# A nanobody against the helices of prefoldin subunit alpha

An arginine projects from a helix of prefoldin subunit alpha, from a Nitrososphaerales archaeon, with a glutamate one turn away on one side and two leucines on the other. Its charged tip can pair with acids, while its long stem offers a surface for nonpolar side chains. This protein is the target, and the binder is a nanobody.

Target sequence: MSDQERIQSLAMELRMLEGYFGEINTRESLLARAIVESRAALEAIRSFPSNETSDVLVPIGGGVFIEVSAKPPDKLLVSIGADVMIEKTKDGAVSFLEERIKELENAISNLEGQKAELAKRIESNRAIISSILEKQKKTQ

Starting nanobody: QVQLVESGGGLVQAGGSLRLSCAASGSLSDLFFYGWYRQAPGKQRELVAAILRDLGPEYADSVKGRFTLSRDNAKNTVYLQMNSLKPEDTAVYYCNVWTYTDYWGQGTQVTVSS

Co-folded model of the target and the binder:
């Protein structure tokens, strides 16, 4: 295989690897947002007064909010995906969210491992291409 | 092992609608992500819509308000309803499931003519 053919093959693989690296970054961004949202929900649930009514701002879209008076709920509705909601106690919702955050963190850790392996392959391909080009410069 | 079969692609005029289907079979116990990617000729594959475990659907900005992801749990089937289609939506659409390993369908062609 000629040096020109080697460089072309490595460049094609490099583009493919960089594309996959970008896909992993997109997945990580979705997971990170889900973690932030889950932590915000957890904090809100824990800070809700247990024995008194409080005023809460409810967004209705477009940057518009309504103020509602909320009694401490006996149960909360928790989304489990696909437009499905289930009832949980305050403690049940906390446990659910803590488990969800752990699962999301494990998924990010897995993706970081995959991304690290891709980065090594990308660096290797770039180094080989660079080495072939340097060799060509020396031989003129 | 997971098997995915897409259907519902085709040719449609701009402003039209299509509904893609993805039927899943096999070992789905560790399902975490599933949804749709697309790849136009000469471009990199991009995320269109996905459901994360225990969360509602997420969409790419370019398709928000036009595309709707839904699921039929009884049939293990995921649907992508595509409305107000544009020529830039032309691509091969792939169903994807991630169970810490990626599984891909064969792809279904969507072509939007101006």
């Amino acid at each position: 295989m000629s040096d020109q053919e080697r460089i072309q093959s490595l460049a094609m693989e490099l583009r493919m690897l960089e594309g996959y690296f970008g896909e992993i970054n997109t997945r990580e961004s979705l997971l990170a947002r889900a973690i932030v949202e889950s932590r915000a929900a957890l904090e809100a649930i824990r800070s809700f007064p247990s024995n008194e009514t409080s005023d809460v701002l409810v967004p209705i879209g477009g940057g518009v909010f309504i103020e509602v008076s909320a009694k401490p709920p006996d149960k909360l509705l928790v989304s489990i995906g696909a437009d499905v909601m289930i009832e949980k106690t305050k403690d049940g919702a906390v446990s659910f969210l803590e488990e969800r955050i752990k699962e999301l963190e494990n998924a990010i850790s897995n993706l970081e491992g995959q991304k690290a392996e891709l980065a090594k392959r990308i660096e290797s391909n770039r180094a080989i291409i660079s080495s072939i080009l340097e060799k060509q410069k020396k031989t003129q | 092992q997971v098997q995915l079969v897409e259907s519902g692609g085709g040719l449609v005029q701009a402003g039209g609608s299509l509904r893609l289907s993805c039927a899943a079979s096999g070992s789905l116990s560790d399902l975490f992500f599933y949804g749709w990617y697309r790849q136009a000729p000469g471009k990199q594959r991009e995320l269109v819509a996905a459901i994360l475990r225990d969360l509602g659907p997420e969409y790419a900005d370019s398709v928000k308000g036009r595309f709707t992801l839904s699921r039929d749990n009884a049939k293990n089937t995921v649907y992508l309803q595509m409305n107000s289609l544009k020529p830039e939506d032309t691509a091969v659409y792939y169903c994807n499931v991630w169970t810490y390993t990626d599984y891909w369908g064969q792809g279904t062609q969507v072509t939007v003519s101006s």

Every structure and binding effect described here is computed, and none is measured. Residues are numbered sequentially along each chain, not by an antibody scheme.

The arginine is target R27, and at the start it meets binder F33, Y37, N96 and D102. Each mutant is made from the running best and compared with it, beginning with the starting nanobody.

## Around the central arginine and leucines

Binder F33 lies against target R27 and L31, while binder D102 in CDR3 forms a salt bridge with R27 and a hydrogen bond with target Y20. What do F33→L and D102→Y do together?

Prediction: The mutant is far less likely to bind, by the model, and has no reliable pose. Tyrosine cannot supply the negative charge that pairs with R27, a plausible cause, though the two swaps are not separated.

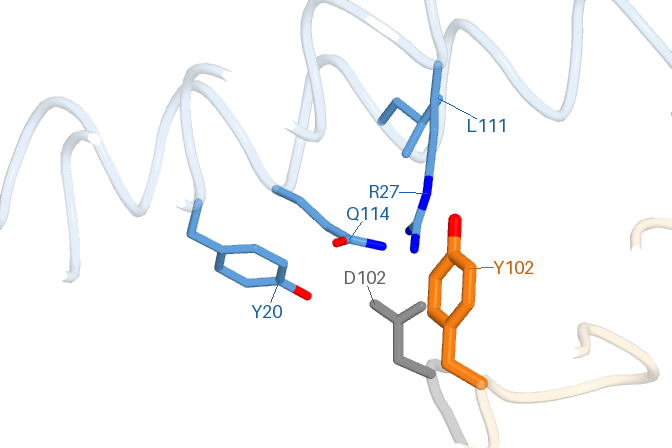
D102→Y is overlaid on the earlier pose near target Y20 and R27, with the old side chain gray, the new one orange and target residues blue. In every panel, a dashed line is a polar contact in that particular model; a bond that most other predictions lack is treated as absent in the text.

In CDR2, binder L52 rests on target L30 and L31. In CDR3, binder Y100 covers target A107 and N110. How does a mutant with L52→I and Y100→N fare?

Prediction: Predicted affinity decreases sharply, and the nanobody cannot be placed with confidence. Isoleucine branches closer to the backbone than leucine, and asparagine lacks tyrosine's broad ring, so either swap might spoil the fit against the helices.

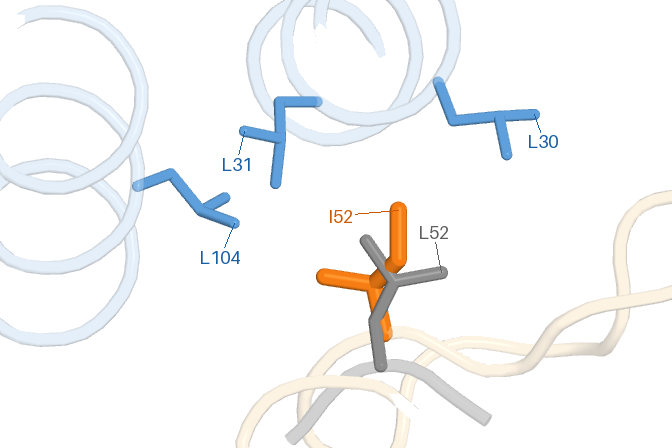
L52→I is shown beside target L30, L31 and L104.

## The CDR1 and CDR2 side

Neither binder D30 in CDR1 nor binder P57 in CDR2 keeps a steady contact with the target. What follows from D30→S with P57→T?

Prediction: Predicted affinity increases, and both swaps enter the running best. S30 makes no lasting contact, and T57 only grazes target L30 and R33. Elsewhere, binder D54 now meets target G81, binder L55 meets target L104, and binder W98 meets target R27. Removing a charge or a rigid proline may let the loops settle differently, but neither swap can be credited alone.

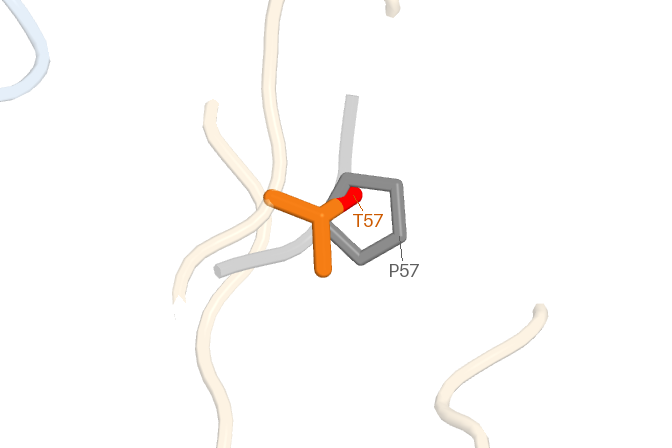
P57→T is shown with the old binder overlaid on the new pose and no target residue near enough to draw.

The ring of binder F32 sits against target L31, E103 and A107, and binder N96 in CDR3 hydrogen-bonds to target R27. What is the effect of F32→T plus N96→V?

Prediction: By the model, binding becomes much less likely, with no dependable pose. Threonine offers far less nonpolar surface than phenylalanine, and valine's side chain cannot hydrogen-bond. Either loss could be responsible.

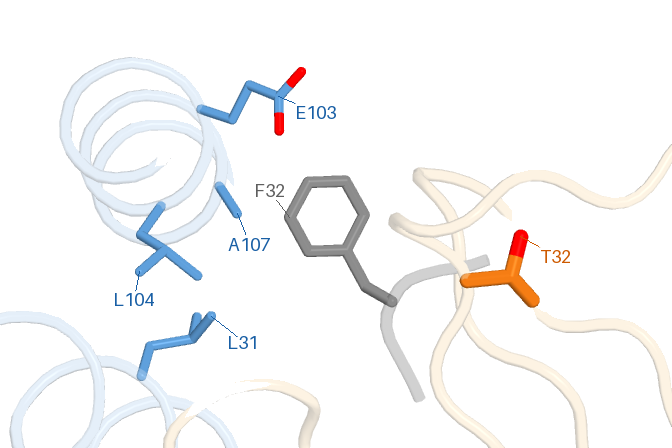
F32→T is overlaid on the earlier pose among target L31, E103, L104 and A107.

Binder L31 in CDR1 has no stable contact with the target. Does L31→I change anything?

Prediction: Predicted affinity decreases. I31 is no more engaged than the leucine, but binder L52 loses target L31 and binder D54 loses target G81. The effect seems indirect, perhaps because branching near the backbone reshapes CDR1 and nudges its neighboring loop.

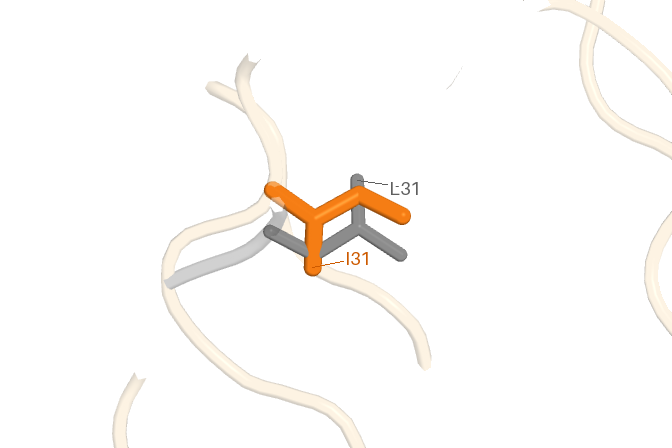
Binder L31→I is shown with no target residue within drawing range.

## CDR3 and its neighbors

Binder W98 spans two target helices, touching R27 on one and A107 and L111 on the other. Binder F33 now contacts target R27, L30 and L31. What happens with F33→I and W98→Q?

Prediction: There is a large decrease in predicted affinity, and no trustworthy pose emerges. Polar, flexible glutamine is probably a poor substitute for a flat ring lying across two helices, although this mutant alone cannot assign the blame.

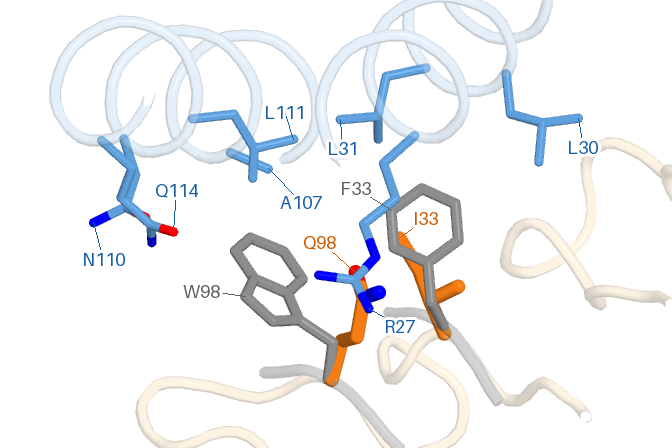
W98→Q and F33→I are overlaid on the earlier pose near target R27, L30, L31, A107 and L111.

Binder Y100 lies on target A107 and N110, and its backbone hydrogen-bonds to target Q114. Binder D102 still pairs with target Y20 and R27. Where do Y100→P and D102→F lead?

Prediction: The model rates this mutant far less likely to bind and finds no convincing placement. Proline removes a ring's broad surface and constrains the backbone, while phenylalanine removes the charge facing R27. Both aromatic replacements of D102 fare badly, which suggests a need for the acid, but each comes with a second swap.

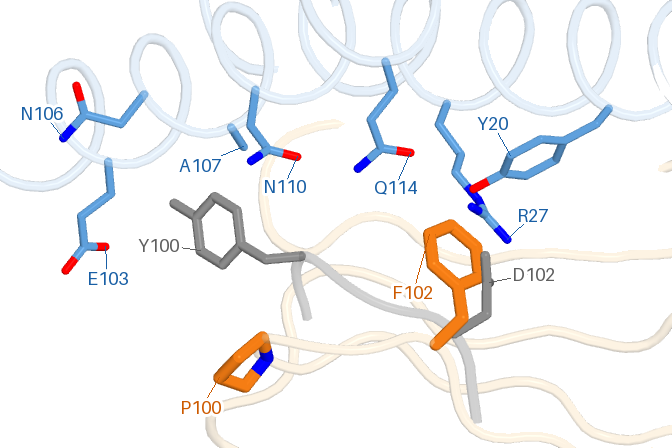
Y100→P and D102→F are overlaid on the earlier pose near target Y20, R27, A107, N110 and Q114.

Binder T57 brushes target L30 and R33, and binder Y100 has its contacts with target A107, N110 and Q114. How does T57→I with Y100→R compare?

Prediction: Predicted affinity decreases. Neither new side chain holds a steady contact. Binder Q44 gains target G19 and binder W98 gains target L31, but CDR2 gives up contacts with target L31, G81 and L104. The nanobody may shift because a flexible, charged arginine covers the small A107 less well than a ring does, though T57→I could contribute.

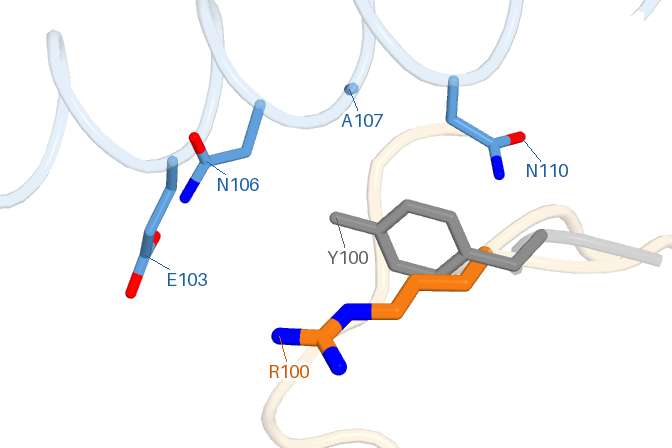
Y100→R is shown with target E103, N106, A107 and N110.

## The tip of CDR2

Binder G56 makes only glancing contact with target L30. What does G56→M do?

Prediction: Predicted affinity is essentially unchanged, so the running best keeps its glycine. Methionine reaches target L30, R33 and A34, while binder L55 loses A34. The added packing may partly replace what a neighbor already supplies.

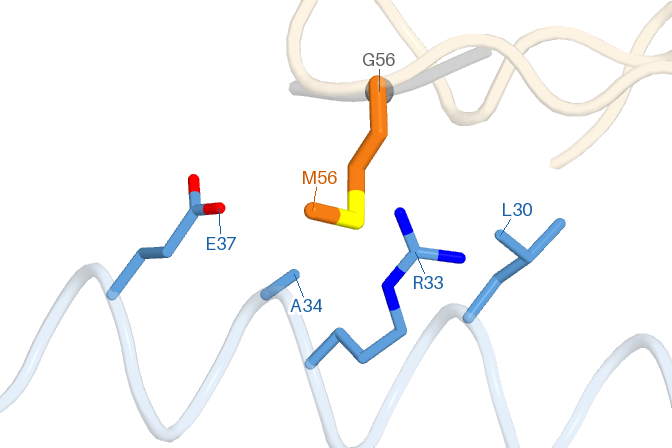
G56→M is shown alongside target L30, R33, A34 and E37.

Binder D54 sits against target G81, on a strand, and forms a salt bridge with target R100. What comes of D54→N?

Prediction: Predicted affinity decreases steeply. N54 still touches R100, but without a salt bridge. Binder F33 and L52 both lose target L31, and binder L55 loses target L104. Since asparagine is nearly the same shape as aspartate, the likely cause is the missing negative charge near R100.

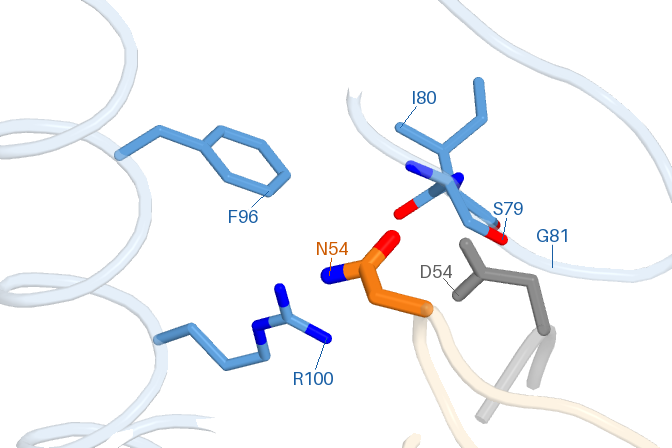
D54→N is shown with target S79, I80, G81, F96 and R100.

Binder R53 forms a salt bridge with target E103, and binder L55 nestles among target A34, R100 and L104. What is the result of R53→S with L55→F?

Prediction: The mutant is about as likely to bind as the running best, by the model, and is not carried forward. F55 keeps the leucine's partners, while S53 has none. Binder S30 gains a hydrogen bond to target E103, and binder L31 reaches target E103 and L104. Meanwhile binder F32 loses target A107, and binder Y100 loses its backbone bond to target Q114. The new CDR1 contacts may offset the losses.

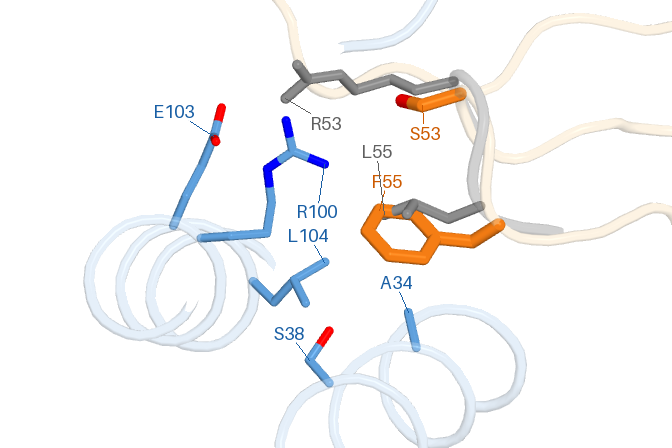
L55→F and R53→S are shown near target A34, R100, E103 and L104.

## Where CDR1 and CDR2 meet the charged residues

Binder F33 rests across target R27, L30 and L31. What does F33→I do on its own?

Prediction: This mutant is more likely to bind, by the model, and becomes the running best. I33 touches only R27. Binder S30 gains a hydrogen bond to target E103 and binder L31 leans on that glutamate, while binder F32 loses target A107 and binder L55 loses target L104. A smaller side chain may let CDR1 settle toward E103. The result also points to W98→Q as the damaging swap in the earlier pair.

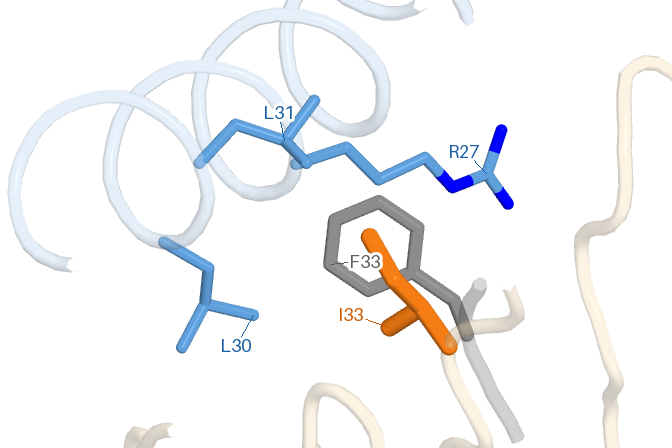
F33→I is shown against target R27, L30 and L31.

With binder I33 touching just target R27, how does I33→Y fare?

Prediction: Predicted affinity decreases. Tyrosine touches target R27 and L30, and binder D54 gains contact with target I80 and a salt bridge to target R100. These gains do not explain the result. Isoleucine outperforms both phenylalanine and tyrosine, suggesting that a compact side chain suits this position.

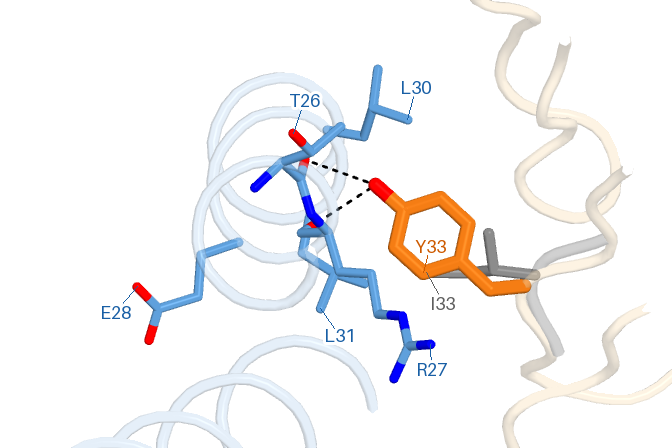
I33→Y is shown with target T26, R27, E28, L30 and L31.

Binder S30 hydrogen-bonds to target E103. What happens with S30→T?

Prediction: Predicted affinity holds about level, and serine stays. Threonine makes the same hydrogen bond, so its extra methyl group appears to be tolerated without adding anything.

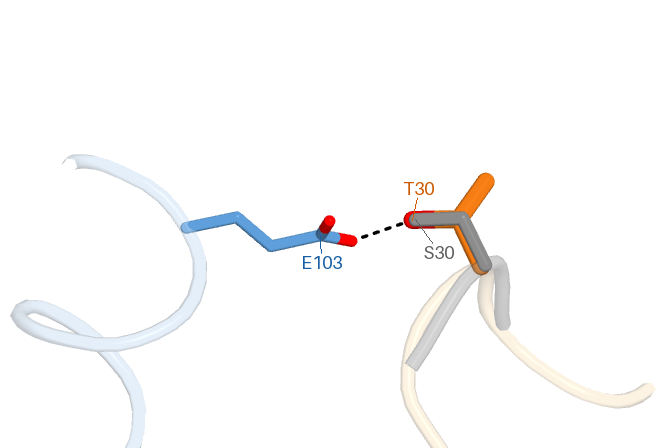
S30→T is shown next to target E103.

Binder R53 pairs with target E103 but also lies near the like charge of target R100. Binder D54 rests on target G81. What do R53→D and D54→A do together?

Prediction: Binding is less likely, by the model. D53 has no steady partner, and A54 only skims target S79 and G81. Binder L31 trades target E103 for L104. An acid at position 53 may be repelled by E103, and losing D54 may hurt as it does with asparagine, but these effects are not separated.

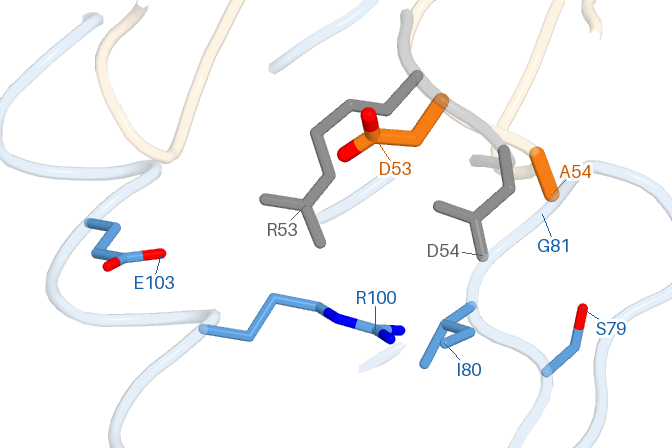
R53→D and D54→A are shown near target S79, G81, R100 and E103.

## The whole interface

The overall best design carries D30→S, F33→I and P57→T. Its predicted affinity increases greatly over the start, and its modelled interface is moderately confident.

Final nanobody: QVQLVESGGGLVQAGGSLRLSCAASGSLSSLFIYGWYRQAPGKQRELVAAILRDLGTEYADSVKGRFTLSRDNAKNTVYLQMNSLKPEDTAVYYCNVWTYTDYWGQGTQVTVSS

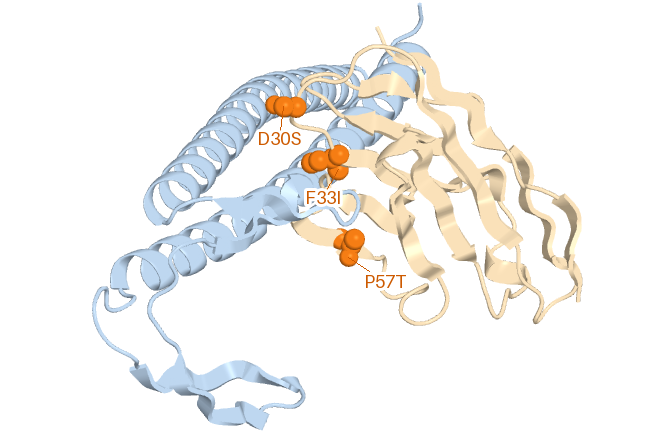
The final complex is shown with the target pale blue, the binder pale orange and side chains that differ from the start as orange spheres.

The predictions favor a binder that surrounds target R27 with mixed chemistry: a compact nonpolar residue at 33, tryptophan at 98 and, on the evidence of paired swaps only, a hydrogen-bonding residue at 96 and an acid at 102. Paired swaps also support keeping binder F32, L52 and Y100. In CDR2, aspartate is favored at 54, near target G81 and R100, even though the final pose lacks its salt bridge. A small hydroxyl side chain at binder position 30 suits target E103, and binder positions 55 and 56 appear to tolerate larger nonpolar groups.

The predictions argue against neutralizing binder D54, replacing W98 with glutamine, placing an aromatic ring at 33 or putting isoleucine at 31. They also caution against chasing extra contacts, which can come with unchanged or lower predicted affinity.